# Shaping a minibinder against a phage protein

A tryptophan, with its broad double ring, sits on a helix of the target, a phage protein from Planctomycetia. Around it lie a valine, tyrosines and several charged side chains. All structures and changes in binding here are computed, not measured.

Target: MSHKFPKITILAAALVLGTPLLPWNADPCETQAQYLHLTAEQMQAALLCPTDESKMFVTDCYELVARGVVPEALVLSSFNYAYQKPKNRWVYFQESLKRRCEKMGIDLAAERKKLH

Starting binder, 91 residues: NAEEEAAREGRVDKFLAQLSRLAGGNPSEKRAVLEDVREFLKDEKNREVLLEVYRDMLEDNKKAPEDEREAGDRLIAAAREIAKEFFGEEQ

Folding the sequences together gives this model.
């Protein structure tokens, strides 16, 4: 229960150390289980990937997740974003994933190049 | 009709590949991409595809959450660059 903080209770601020650790109740197993039902081939089909190159992009993403280079959550978030699009899903997936990786300091193009 | 729709989807997919190259664009690749697009746009059916894809991207981006608009913005910017390059010239 957080009440308004009186300015004069600065000594109680030392208890703040217990507060920053509250939100780790997320269950990574449940998130993983939700998206483990899609193979790379199923994701390619759902994204309507038209070419071998666009399909390879998805296969590469699965490999980078398996290697721990790219967080699975970024791939799944990018897929969910792209799947909402009625058209051109594969290109929205690619750009969204590139952007999300960039924000986390992951150069997706460079990591894909290492696979080949 | 189904055959015509499949052919149109193929043209759309080819154009989207060029947009992706340009949007992620290394400046050294930009000239090569624009040359490929120039050849692509010689066909009037492909010019129609450019306009339709551009409009679709604008509409889809309006619906996107703000923190997910950047991917759409980059694709739209690439399409605008192409439109500026080729719609401002009569050929």
């Amino acid at each position: 229960m957080s009440h308004k903080f009186p300015k004069i209770t600065i000594l109680a601020a030392a208890l703040v150390l217990g507060t920053p650790l509250l939100p780790w109740n997320a269950d990574p197993c449940e998130t993983q289980a939700q998206y483990l039902h899609l193979t790379a081939e199923q994701m390619q089909a759902a994204l309507l990937c038209p070419t071998d190159e666009s399909k390879m992009f998805v296969t590469d993403c699965y490999e980078l997740v398996a290697r721990g280079v790219v967080p699975e959550a970024l791939v799944l978030s990018s897929f969910n974003y792209a799947y909402q699009k009625p058209k051109n899903r594969w290109v929205y997936f690619q750009e969204s994933l590139k952007r999300r990786c960039e924000k986390m300091g992951i150069d997706l193009a460079a990591e894909r190049k290492k696979l080949h | 009709n189904a055959e015509e729709e499949a052919a149109r989807e193929g043209r759309v997919d080819k154009f989207l590949a060029q947009l992706s190259r340009l949007a992620g664009g290394n400046p050294s690749e930009k000239r090569a991409v624009l040359e490929d697009v120039r050849e692509f746009l010689k066909d009037e059916k492909n010019r129609e595809v450019l306009l339709e894809v551009y409009r679709d991207m604008l509409e889809d981006n309006k619906k996107a959450p703000e923190d997910e608009r950047e991917a759409g913005d980059r694709l739209i910017a690439a399409a605008r660059e192409i439109a500026k390059e080729f719609f401002g010239e009569e050929q």

Each trial swaps binder residues in the best design so far and is compared with that design.

## Around target W90 and K85

Is the binder worse after A to R at position 17? Prediction: yes, it binds worse. On helix 1, A17 only grazes target W90. With arginine, the complex cannot be placed reliably, so no contacts explain the loss.

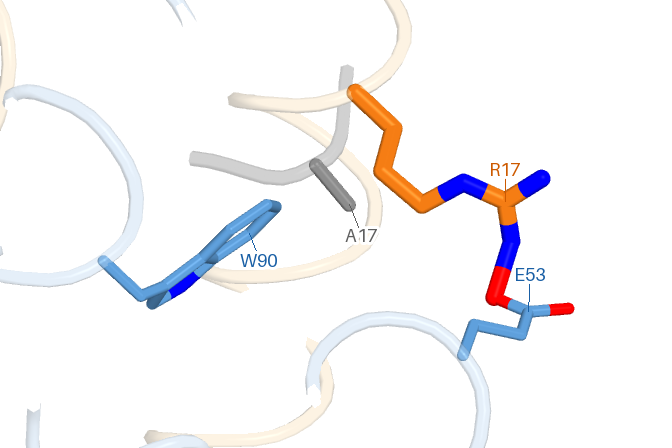
A to R at position 17 near target E53 and W90, with the old side chain gray, the new one orange and target residues blue. Throughout, dashed lines are the polar contacts of just the one model drawn; the description keeps to bonds found in a majority of the models.

Are A to K at position 17 and A to E at position 64 expected to enhance or reduce affinity? Prediction: enhance it, and both are kept. K17 forms a salt bridge with target E53. In a binder loop, position 64 goes from brushing target Y81 and K85 to resting against Y81 and pairing with K85. Other contacts shift too, and neither swap can take sole credit.

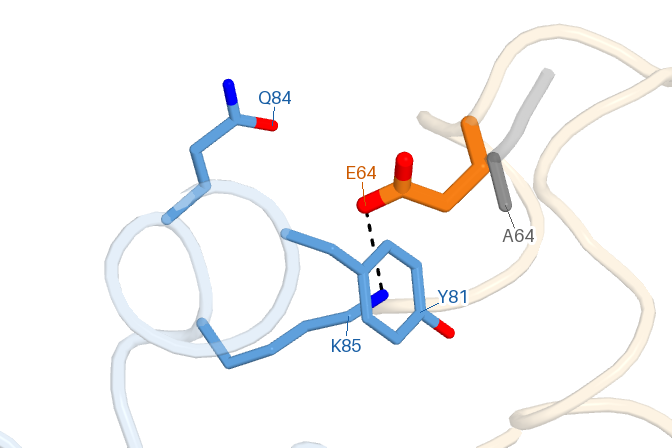
A to E at position 64, with target Y81, Q84 and K85.

Do L to K at position 16 and S to R at position 20 make the association less stable? Prediction: yes, much less. L16 lies against target N88, W90 and V91, while S20 hydrogen-bonds to target K98. The variant has no dependable pose. Two positive charges may suit this largely nonpolar patch poorly.

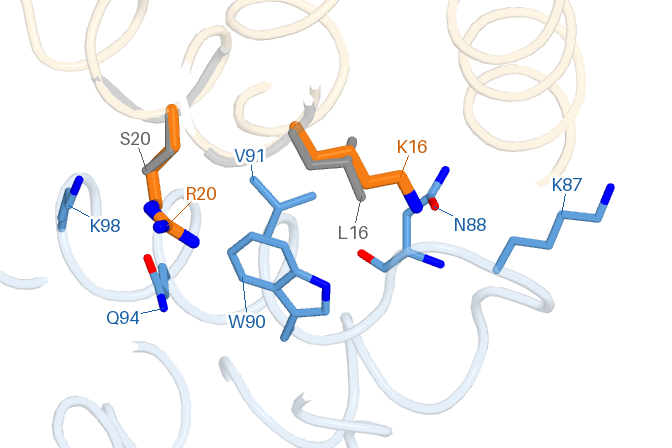
L to K at position 16 and S to R at position 20, overlaid on the earlier pose, with target W90, V91 and K98.

## The target helix and the lysines beside it

If the best design so far acquires A to V at position 71, which way does binding move? Prediction: upward, most likely, and the swap stays. Both side chains reach from helix 4 to target Y81, E95 and S96. Valine's extra methyl groups probably fill that space better, though contacts elsewhere also change, with binder D60 gaining a salt bridge to target K85.

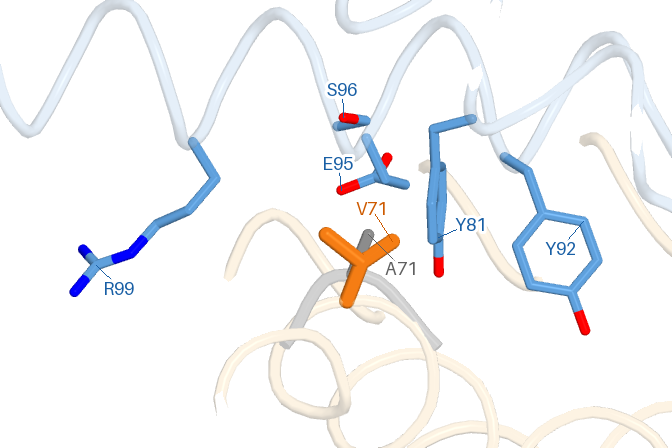
A to V at position 71, with target Y81, E95 and S96.

With S to L at position 20 and D to A at position 60, would binding suffer? Prediction: no, it would improve greatly, and both carry forward. Position 20 trades a hydrogen bond, by now to target E95, for packing against target W90, V91 and Q94. On helix 3, position 60 gives up target K85 and just skims target Y92. Covering nonpolar surface with leucine plausibly helps, but neither swap is tested alone.

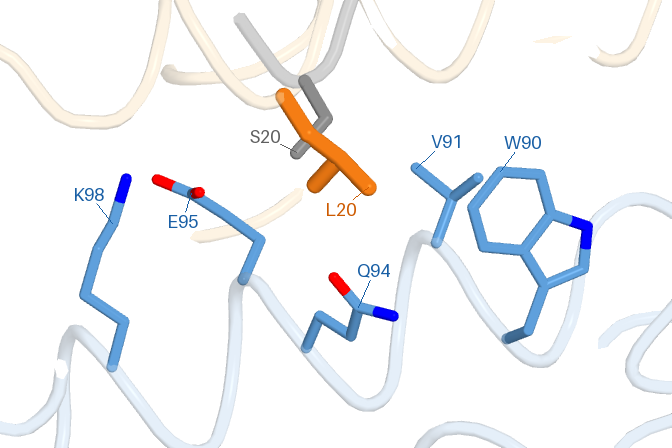
S to L at position 20, with target W90, V91 and Q94.

Is the binder worse after L to F at position 20 and D to Q at position 56? Prediction: yes, far worse, with no trustworthy pose. A rigid ring might crowd leucine's spot, and neutral glutamine cannot keep the salt bridge from binder D56 to target K87. Either could be responsible.

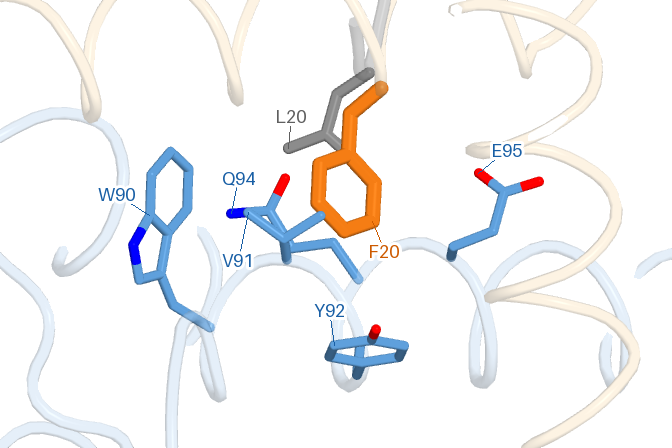
L to F at position 20, overlaid on the earlier pose, with target W90, V91 and Q94.

Is E to N at position 64 expected to enhance or reduce affinity? Prediction: reduce it. The salt bridge to target K85 becomes a hydrogen bond. With the partner unchanged, this suggests that the negative charge matters.

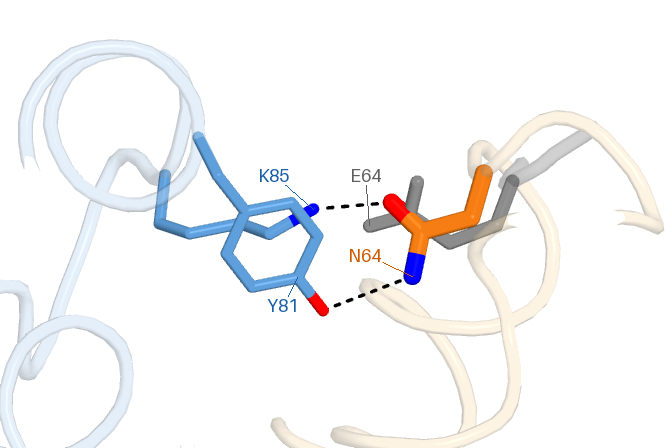
E to N at position 64, with target Y81 and K85.

Do A to I at position 60 and L to Y at position 75 destabilize the association? Prediction: yes, severely. A60 sits at the edge of target Y92, and L75 nestles against target V91, Y92 and E95. The new arrangement is uncertain. Isoleucine's bulk or burial of tyrosine's hydroxyl could be the cost.

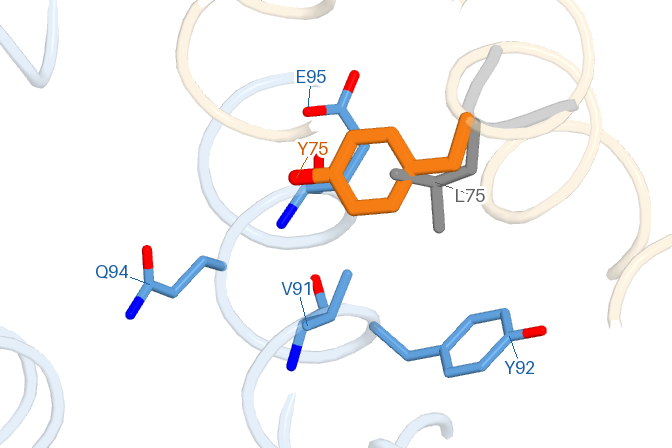
L to Y at position 75, overlaid on the earlier pose, with target V91, Y92 and E95.

Given E to M at position 70, which way does binding move? Prediction: downward, most likely. On helix 4, E70 forms salt bridges with target R99 and K103. Methionine still leans on R99 but loses both bridges, so packing alone seems a poor substitute.

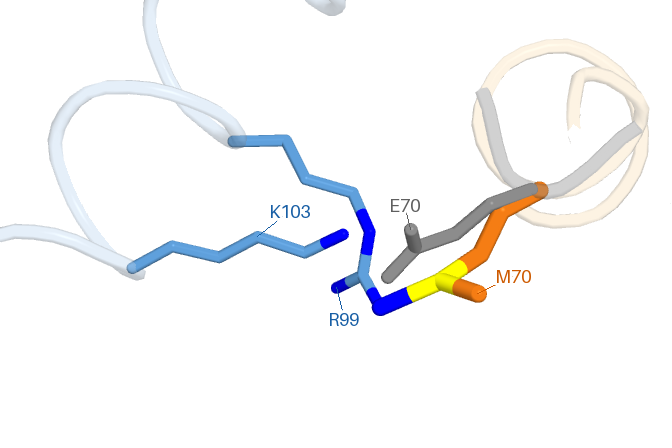
E to M at position 70, with target R99 and K103.

## Near target P50 and the K85 loop

With D to F at position 13 and L to S at position 16, would binding suffer? Prediction: yes, it would. Position 13, on helix 1, shifts from target P50 to T51 and W90. Serine at 16 keeps target W90 but loses N88 and V91. The new ring may not make up for the missing leucine.

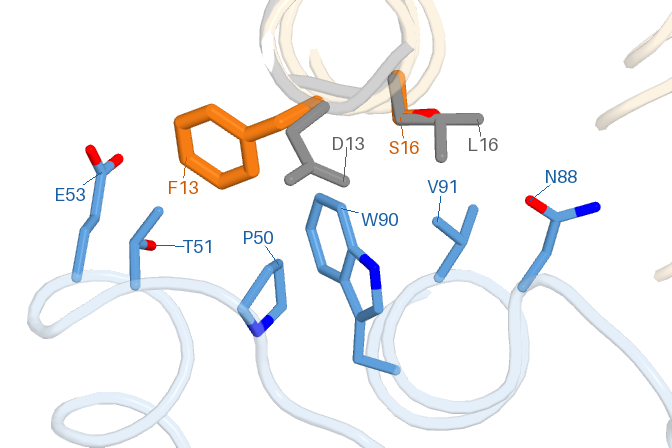
D to F at position 13 and L to S at position 16, with target P50, T51, W90 and V91.

Is the binder worse after D to R at position 13? Prediction: yes, far worse. Both residues touch target P50, so the contacts leave this unexplained. Reversing the charge against a lysine-rich site is one possible cause.

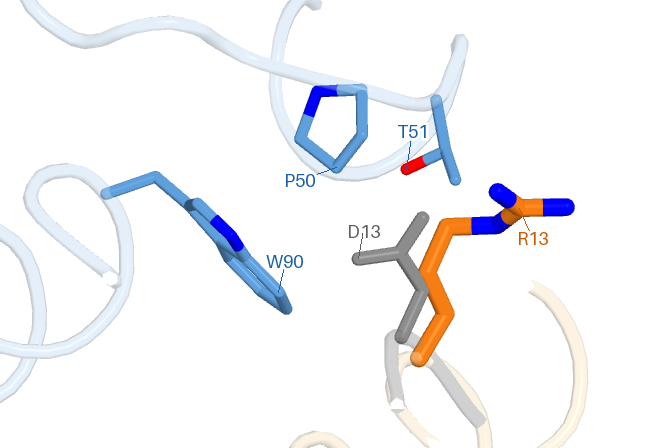
D to R at position 13, with target P50, T51 and W90.

Is E to R at position 64 expected to enhance or reduce affinity? Prediction: reduce it sharply. No convincing pose emerges, but a positive side chain replacing the partner of target K85 would probably turn attraction into repulsion.

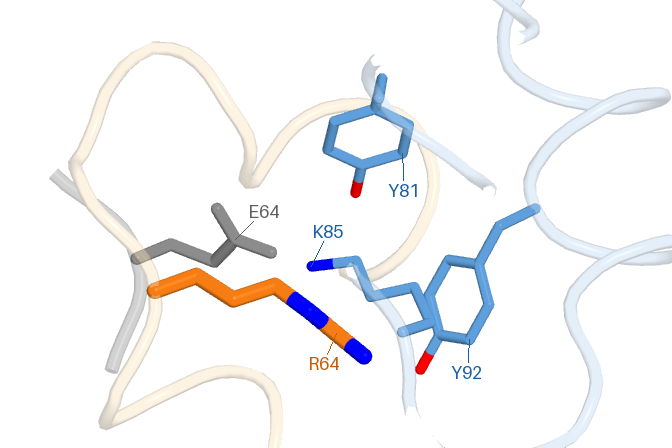
E to R at position 64, overlaid on the earlier pose, with target Y81, K85 and Y92.

Does L to G at position 16 make the association less stable? Prediction: yes, much less. Leucine's packing against target N88, W90 and V91 dwindles to faint contact with the last two. Glycine likely leaves a hollow and may loosen helix 1, despite some new packing elsewhere.

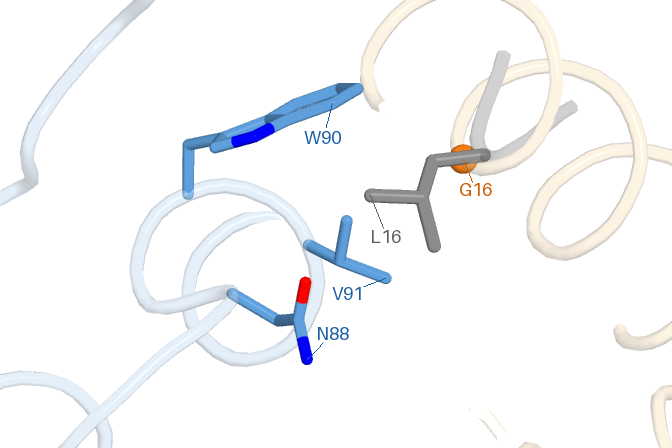
L to G at position 16, with target N88, W90 and V91.

## Across target V91 and E95

If the best design so far acquires L to F at position 75, which way does binding move? Prediction: upward, most likely, and the swap is retained. Phenylalanine meets the same target residues as leucine: V91, Y92 and E95. Its wider face probably covers them more fully. Ring size alone is therefore unlikely to explain the earlier tyrosine variant.

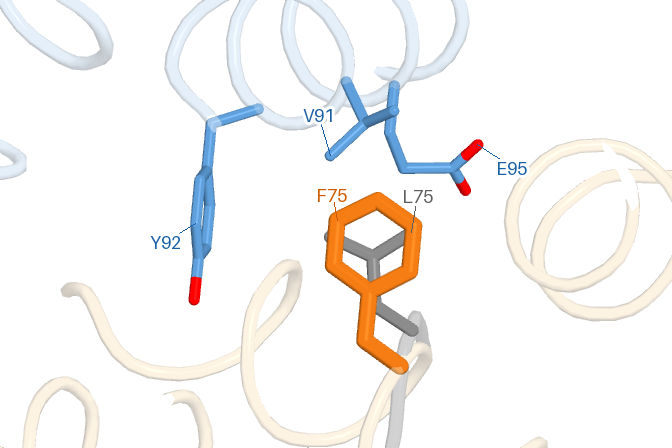
L to F at position 75, with target V91, Y92 and E95.

With V to F at position 71, would binding suffer? Prediction: yes, badly. The ring keeps target Y81, E95 and S96 and also reaches R99 and R100. More contact need not mean a better fit: a space that suits valine may be too tight for phenylalanine.

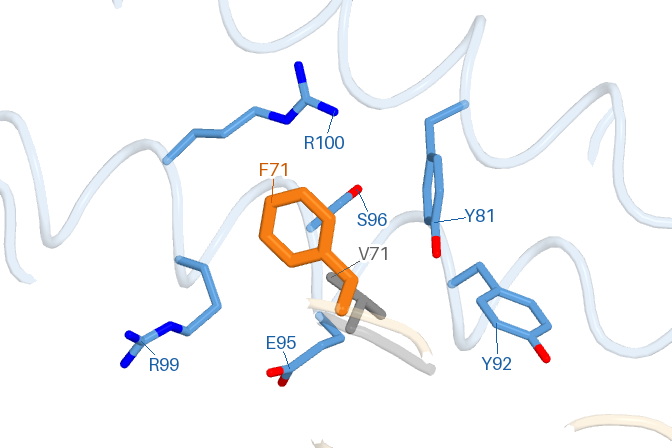
V to F at position 71, with target Y81, E95, S96, R99 and R100.

Is the binder worse after L to V at position 16 and E to A at position 64? Prediction: yes, far worse, and its placement is unreliable. Valine has less reach toward target N88, W90 and V91, and alanine cannot form a salt bridge with target K85. Their separate costs are unknown.

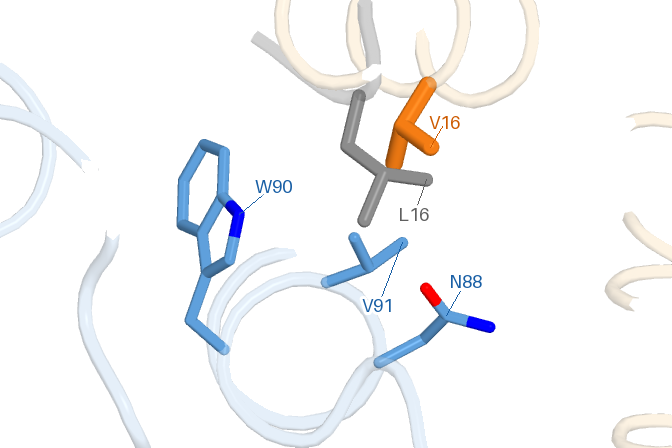
L to V at position 16, overlaid on the earlier pose, with target N88, W90 and V91.

## The whole interface

The best design overall carries the swaps to K17, L20, A60, E64, V71 and F75. It is predicted to bind far better than the starting binder, with a confidently modelled interface.

Final binder: NAEEEAAREGRVDKFLKQLLRLAGGNPSEKRAVLEDVREFLKDEKNREVLLEVYRDMLEANKKEPEDEREVGDRFIAAAREIAKEFFGEEQ

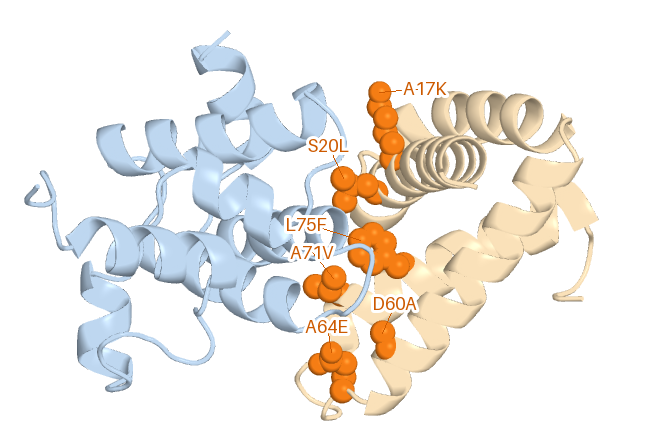
The final complex, with the target pale blue, the binder pale orange and side chains that differ from the start as orange spheres.

The predictions favor a nonpolar center fitted to the target helix. On the binder, that means leucines at 16 and 20 around target V91, valine at 71 against target Y81, E95 and S96, and phenylalanine at 75 over target V91, Y92 and E95.

Around that center, they favor complementary charges: binder E64 for target K85, and binder E70 for target R99 and K103. Binder D56 pairs with target K87 and binder K17 with target E53, though these two, like L20 and A60, are never assessed in isolation.

They argue against stripping away the side chain at binder position 16, putting a bulky ring at 71, removing the negative charge at 64 or 70, and placing arginine at 13, 17 or 64.